Tuning a nanobody against a family 2 glycosyl transferase

A phenylalanine on a surface helix was the landmark of this site on the target, a family 2 glycosyl transferase from Pelosinus fermentans. The starting nanobody surrounded that ring with side chains from its framework and all three CDR loops. Every structure here was predicted and every outcome computed, with nothing measured.

Target sequence: MRISVCMATYNGERYINVQLNSILKQIGIYDEVIILDDCSTDKTIECINFFNDKRIKIIKNEFNFGPIKAIEKALQYATGDIIILSDQDDEWKDNKVNTIVQVFERNNIDVIQHDAMIVDGKGNIIHESWAQIIKFGSGITKNFVKNTYVGCCMAFKKEVLVKVLPIPPGVQMHDQWIGIVAELHGFRVKFIQDNLINYVRHGSNASPMVRRSMSQALYGRIKFIRAVTTHYFCRVF

Starting nanobody: QVQLVESGGGLVQAEGSLRLSCLVSGDIDRGSIMGWYRQAPGKQREFVARIFDRDSTGYADSVRGRFTISKDNSKKTLYLQMGSLQPEDTAVYYCRLVGGDSYWGQGTQVTVSS

Predicted structure:
Amino acid sequence: MRISVCMATYNGERYINVQLNSILKQIGIYDEVIILDDCSTDKTIECINFFNDKRIKIIKNEFNFGPIKAIEKALQYATGDIIILSDQDDEWKDNKVNTIVQVFERNNIDVIQHDAMIVDGKGNIIHESWAQIIKFGSGITKNFVKNTYVGCCMAFKKEVLVKVLPIPPGVQMHDQWIGIVAELHGFRVKFIQDNLINYVRHGSNASPMVRRSMSQALYGRIKFIRAVTTHYFCRVF
Amino acid sequence: QVQLVESGGGLVQAEGSLRLSCLVSGDIDRGSIMGWYRQAPGKQREFVARIFDRDSTGYADSVRGRFTISKDNSKKTLYLQMGSLQPEDTAVYYCRLVGGDSYWGQGTQVTVSS
């Protein structure tokens, strides 16, 4: 099975080398890393180019459109049988690709989510299992109420892409959208306990720790319901 | 701050060998990638080789199989072993380090005579 790794980048010069190295050492000569650079202004592109690896395909946005549109565009270029989502600022454990491929080969599974270790920028362990913090698990209602799909821990078969793209406006989390829409289409999802990445917490992460107001949380859910409803009508009709 | 100092350049006959060294002064961040570029007279600077760790190296097609990049972390030194040298390998060779910031060495001249 051929692999496409899809990554969005933005001002990731401090992190991209470790992440790319951890990916490139695990994928084969016919696999690809599709990087959508969302208009970086630092040395991110320079870092990526220094690898001089023919498996890397860089697409550059002329403007910063944000992480959801960037990853969606990266996904549109994917040609592999297995799609692996990646952030620019983590580190894959050496067994990640092999574990994912074995699960897809040995099981009738269409979507995998694995566990992660949360570390700080110096490599100190903050939490040994992300899955235990947010109670990873499939379920449309579960993940609508409190999402546990995590993009940097997701892999899926290319058939899932056909059903989840395009990602509608108003969707705030691409991983939630992909996971829930895959379940709605009857794709088989498996959360595995394997801890396959170091998720690096640093001050430059894209996910803010600021609590949302009740009105912002409700509005986000209304937009998500509208996106799912519209998708369902397009699928039926 | 990081400084890069190249050495080992010189004049060599075609089919000969040279070993370039790049001494790194300062602390090297874990995520640093190092390598070599070269610039022949009247040409643009071009990629030669890079290394992240001993299992993660890359080469320009023009030098693949002839050049070997390596590093010794205890000596803070990057190496380029150049074999089967040809006159077209004549250039100033620059050490480079990228890892949060970008550094260049001063360059060392390699001249390959026919």

Numbering runs sequentially along each chain, with no antibody scheme, which makes the landmark target Phe50. All mutations were in the binder, and each round was built on the best design so far, called the template.

Round 1 combined F52Q, G100N and S102R. Binder Phe52 had rested on target Asn17, Val18 and Asn21, Gly100 had grazed target Glu13, and Ser102 had touched target Lys43 and hydrogen-bonded to Glu46. With these mutations, predicted binding came out far weaker than for the template. No reliable complex emerged, perhaps because glutamine could not replace the ring's packing.

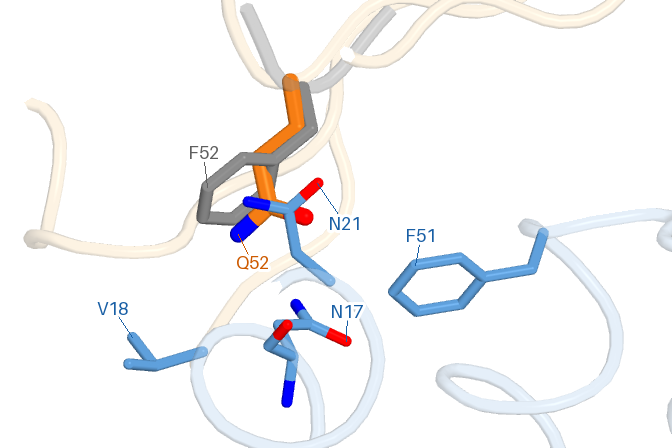
F52Q near target Asn17, Val18 and Asn21, with the old side chain gray, the new one orange and target residues blue. Dashes in these pictures mark polar contacts in a single prediction; the text follows the consensus of the predictions, so the two can differ.

Round 2 tried F52M and S102K, replacing the same ring and serine. Checked in silico, the pair looked like a large downgrade. Met52 kept the ring's partners, Lys102 formed a salt bridge with target Glu46, and hydrogen bonds to target Asn21 and Lys43 appeared elsewhere, so the contacts did not explain the loss.

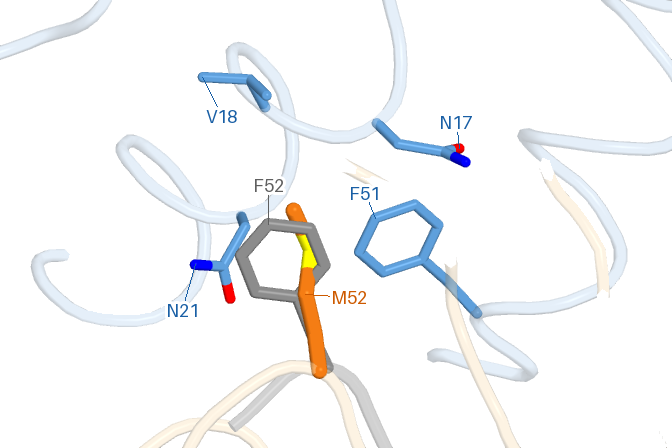
F52M beside target Asn17, Val18 and Asn21.

Round 3 made M34V, R50M and F52N. Besides the Phe52 ring, this replaced Met34, which skimmed target Phe50, and Arg50, which lay against target Phe50 and Phe51 and hydrogen-bonded to the latter's backbone. The binder bearing them was predicted to stick far worse than the template. It found no convincing pose, plausibly because two well-connected side chains went at once.

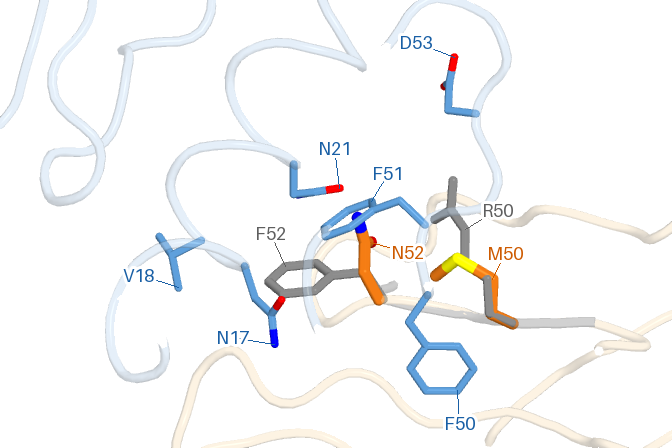
R50M and F52N laid onto the template's pose, near target Asn21, Phe50 and Phe51.

Round 4 paired S56F with G99N. Binder Ser56 had hydrogen-bonded to target Asn21, while Gly99 had just reached target Asn17. In the model, this variant engaged the target less strongly than the template did. Phe56 settled against target Leu24, Lys25 and Phe51, and Asn99 stayed marginal. The added packing may not have repaid the lost hydrogen bond.

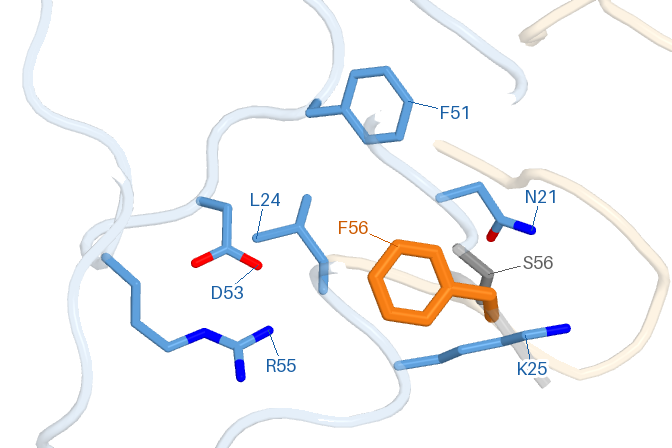
S56F among target Asn21, Leu24, Lys25 and Phe51.

Round 5 introduced I33Y and R96I. Binder Ile33 had nestled among target Asn17, Phe50 and Phe51, and Arg96 had leaned on target Phe50 while pairing with Glu46. The computed result was much weaker binding, with no dependable pose. Tyrosine may have been too bulky, and isoleucine could not supply the salt bridge.

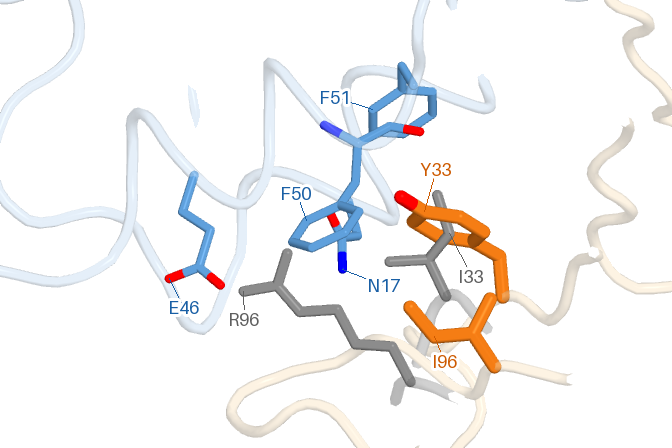
I33Y and R96I with target Asn17, Glu46, Phe50 and Phe51.

Round 6 brought I33L, M34L and R54D. Ile33 had occupied that same niche, Met34 had skimmed target Phe50, and Arg54 had lacked a steady partner. The mutations left the nanobody a stronger predicted binder, and it became the template. Both leucines kept their predecessors' contacts, while Asp54 hydrogen-bonded to target Asn21 and paired with Lys25. That charge match was a likely contributor, although binder Arg30 lost its salt bridge to target Glu91 and binder Ser56 its bond to target Asn21.

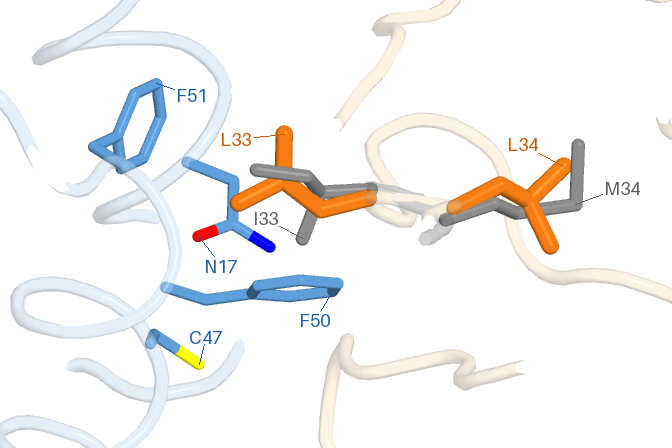
I33L and M34L near target Asn17, Phe50 and Phe51.

Round 7 tested G35E, F52L and D54K, replacing a glycine at the edge of target Phe50, the ring over target Val18 and the new aspartate. With these, modelled binding came out far below the template's. The pose was uncertain, and a lysine facing target Lys25 would be expected to turn attraction into repulsion.

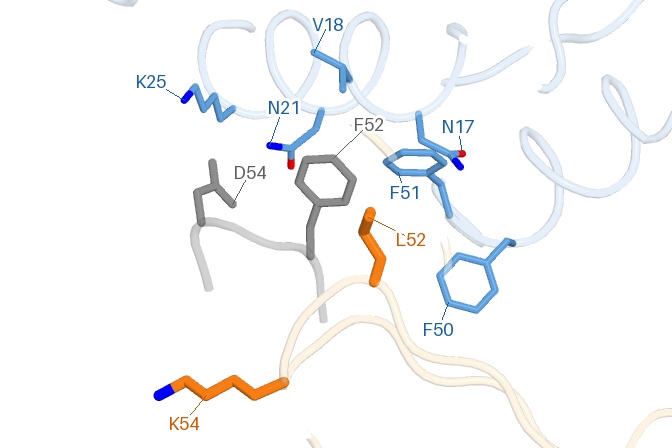
F52L and D54K beside target Val18, Asn21 and Lys25.

Round 8 combined L33F, F52Q and G100H. Leu33 and Phe52 had both pressed on target Asn17 and its neighbours, and Gly100 had brushed target Glu13 and Lys43. In silico, this looked like a major downgrade. No trustworthy complex formed, possibly through crowding at binder position 33 and lost packing at 52.

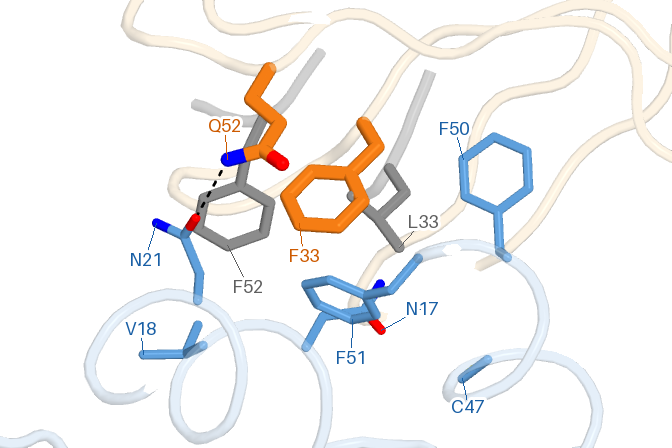
L33F and F52Q with target Asn17, Val18, Phe50 and Phe51.

Round 9 changed CDR3 with V98A, G100P and D101G. Val98 had contacted target Cys47 and Phe50, with a backbone hydrogen bond to Asn17. Binder Gly100 had touched little, and Asp101 nothing steadily. The resulting binder was predicted to stick better than the template and replaced it. Ala98 kept the backbone bond and the contact with target Phe50, and Pro100 met target Arg14. Binder Arg30 regained target Glu91, though Arg96 lost its packing on target Glu46. Proline may have helped by stiffening the loop.

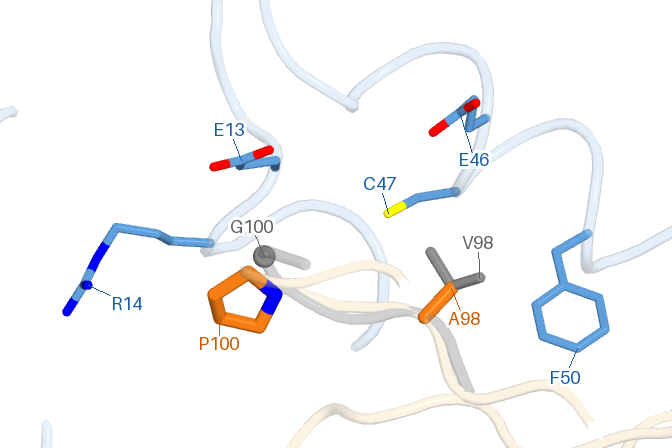
V98A and G100P near target Arg14, Cys47 and Phe50.

Round 10 made F52I and D53Y. Phe52 had still covered target Asn17, Val18 and Asn21, whereas binder Asp53 had no lasting contact. This variant engaged the target more strongly in the prediction and became the template. Ile52 held both asparagines, while Tyr53 took over target Val18 and hydrogen-bonded to Glu91. Binder Gly101 also gained a backbone bond to target Glu13. The two new side chains seemed to share the old ring's job.

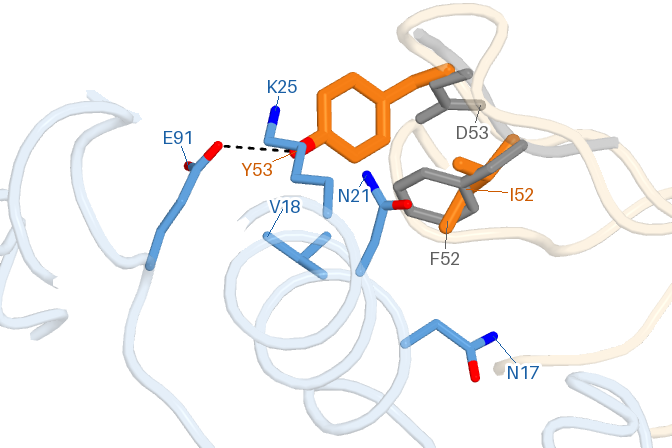
F52I and D53Y beside target Asn17, Val18, Asn21 and Glu91.

Round 11 paired L33F with S102K, changing the leucine against target Phe50 and Phe51 and the serine against target Lys43. Computed binding was far weaker, and the binder had no settled placement. An oversized ring or a positive charge beside target Lys43 could have been responsible.

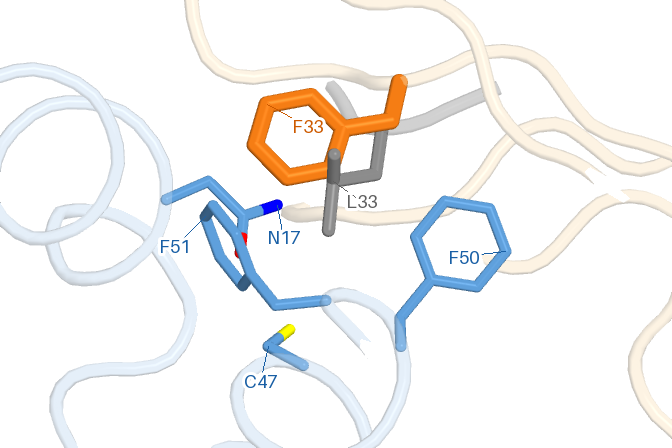
L33F among target Asn17, Cys47, Phe50 and Phe51.

Round 12 tried L33P, I52F and Y53D, replacing that leucine and reverting the pair that covered target Asn17, Val18, Asn21 and Glu91. This left a much weaker predicted binder with no clear pose. Since binder Phe52 and Asp53 had been tolerated earlier, suspicion fell on proline distorting CDR1.

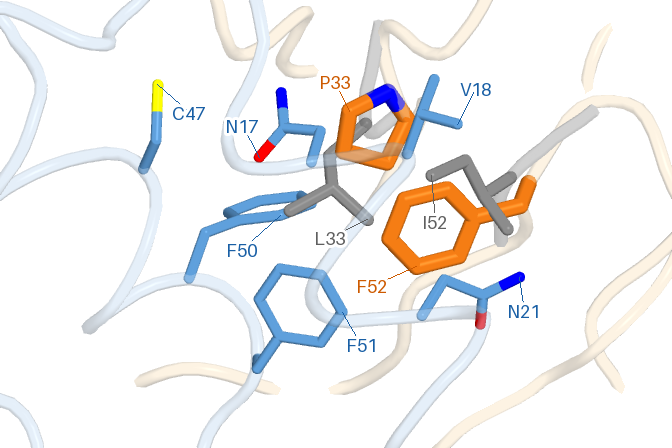
L33P and I52F near target Asn17, Val18 and Phe50.

Round 13 introduced R30Y, I52N and D54T. Arg30 had paired with target Glu91, Ile52 had covered target Asn17 and Asn21, and Asp54 had held target Asn21 and Lys25. With these mutations, predicted binding came out far weaker. Tyr30 reached target Val18 and Glu91, and Asn52 hydrogen-bonded to target Asn21, which Thr54 hardly touched. Binder Tyr53 lost its bond to target Glu91, and CDR3 its hold on target Glu13. New hydrogen bonds apparently could not replace the salt bridges and packing.

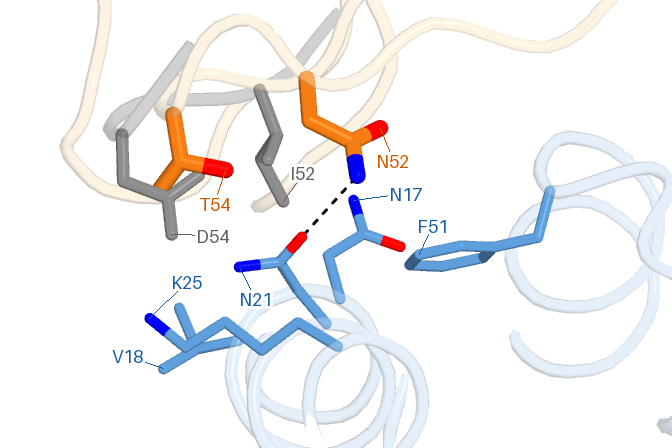
I52N and D54T with target Asn17, Asn21 and Lys25.

Round 14 tested G99A and G101W. Gly99 had sat lightly against target Glu13, Asn17 and Cys47, and Gly101 had made a backbone bond to target Glu13. Checked computationally, the pair looked like a steep downgrade. No credible complex appeared, suggesting that the loop needed glycine's small size or flexibility at one or both positions.

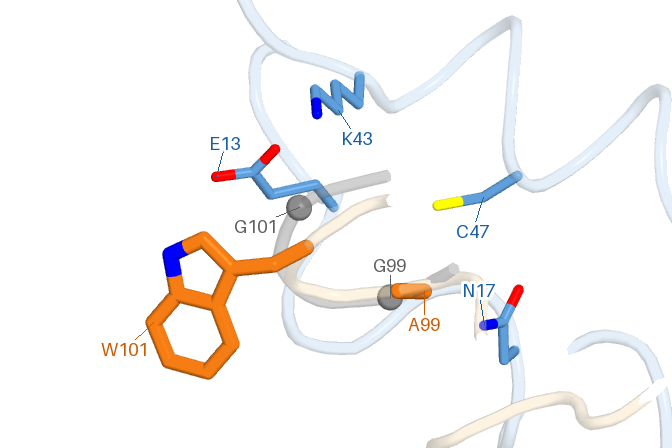
G99A and G101W near target Glu13, Asn17, Lys43 and Cys47.

Round 15 combined R30N, D54E and P100Y. Arg30 and Asp54 had paired with target Glu91 and Lys25 respectively, and Pro100 had rested on target Glu13 and Arg14. The binder bearing them was modelled as sticking far worse, without a reliable pose. Glutamate preserved the charge, so its extra length, the missing arginine or a reshaped CDR3 were all possible causes.

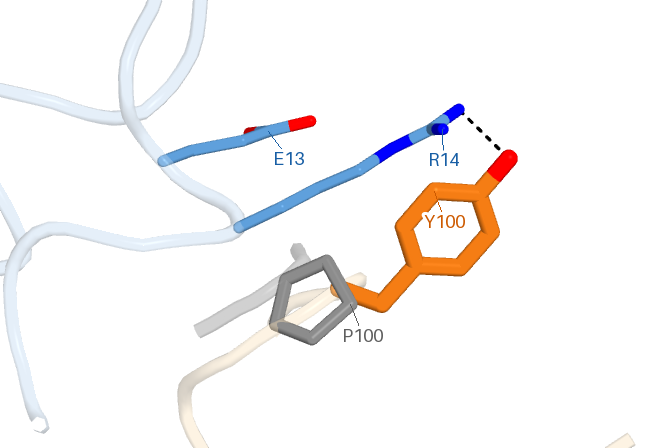
P100Y beside target Glu13 and Arg14.

Round 16 made L33F and L34I, where Leu33 had packed against target Phe50 and Leu34 had only grazed it. The variant was predicted to engage the target far less strongly than the template did, and could not be placed with confidence. Crowding at binder position 33 again fitted, though L33F was never tested alone.

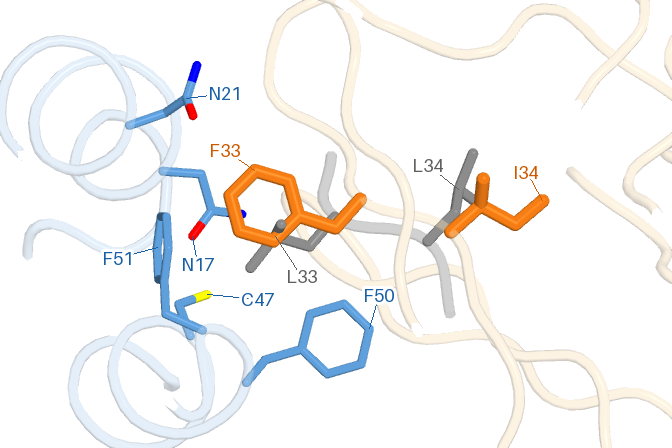
L33F and L34I near target Asn17, Phe50 and Phe51.

Round 17 brought L34G, I52L and D54L. Leu34 had bordered target Phe50, Ile52 had lain on target Asn17 and Asn21, and Asp54 had bridged target Asn21 and Lys25. These left a far weaker binder by computation, with no well-defined pose. Leu54 could not form a salt bridge, and Gly34 may have loosened the nanobody's core.

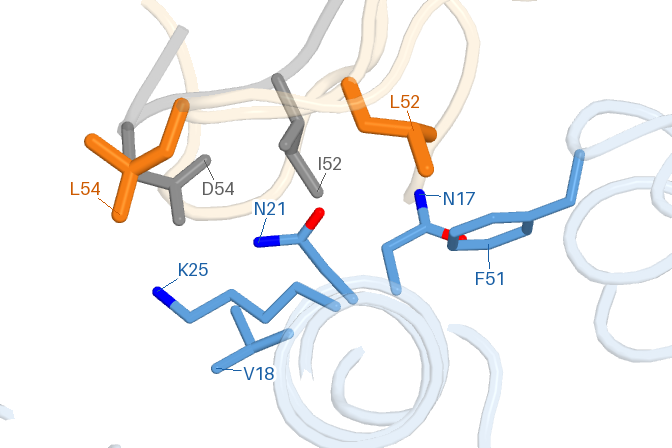
I52L and D54L with target Asn17, Asn21 and Lys25.

The best design was therefore the template from round 10, predicted to bind far better than the start and with a confidently modelled interface. It carried I33L, M34L, F52I, D53Y, R54D, V98A, G100P and D101G.

Final nanobody: QVQLVESGGGLVQAEGSLRLSCLVSGDIDRGSLLGWYRQAPGKQREFVARIIYDDSTGYADSVRGRFTISKDNSKKTLYLQMGSLQPEDTAVYYCRLAGPGSYWGQGTQVTVSS

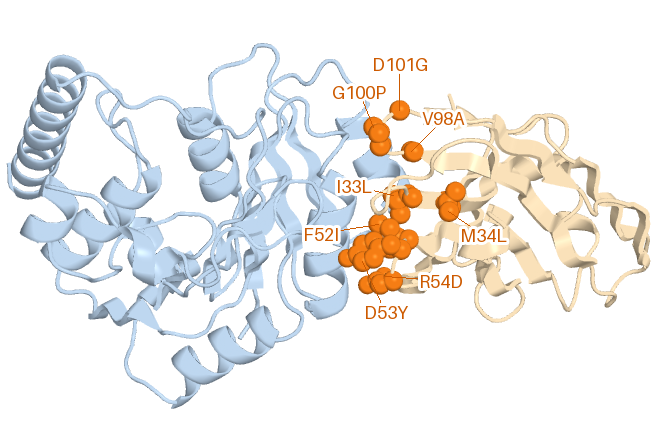
The final complex, with the target pale blue, the binder pale orange and side chains that differ from the start as orange spheres.

Mutations always came in groups, so the preferences at single positions remained inferences. Around target Phe50, the predictions favored a medium-sized aliphatic residue at binder position 33, supported by binder Tyr37, Phe47, Arg50, Arg96 and Ala98. Over target Asn17, Val18 and Asn21, they favored nonpolar packing, best supplied by binder Ile52 with Tyr53. Complementary charges ringed this core, with binder Asp54 facing target Lys25, binder Arg96 facing target Glu46 and binder Arg30 facing target Glu91. In CDR3, they favored a compact run of alanine, glycine, proline and glycine at positions 98 to 101.

The predictions went against designs with an aromatic residue or proline at binder position 33, or with glutamine, asparagine, methionine or leucine at 52, where hydrophobicity alone was no guarantee. They also disfavored designs that replaced Asp54, enlarged the glycines at 99 and 101, or put a positive charge at 102.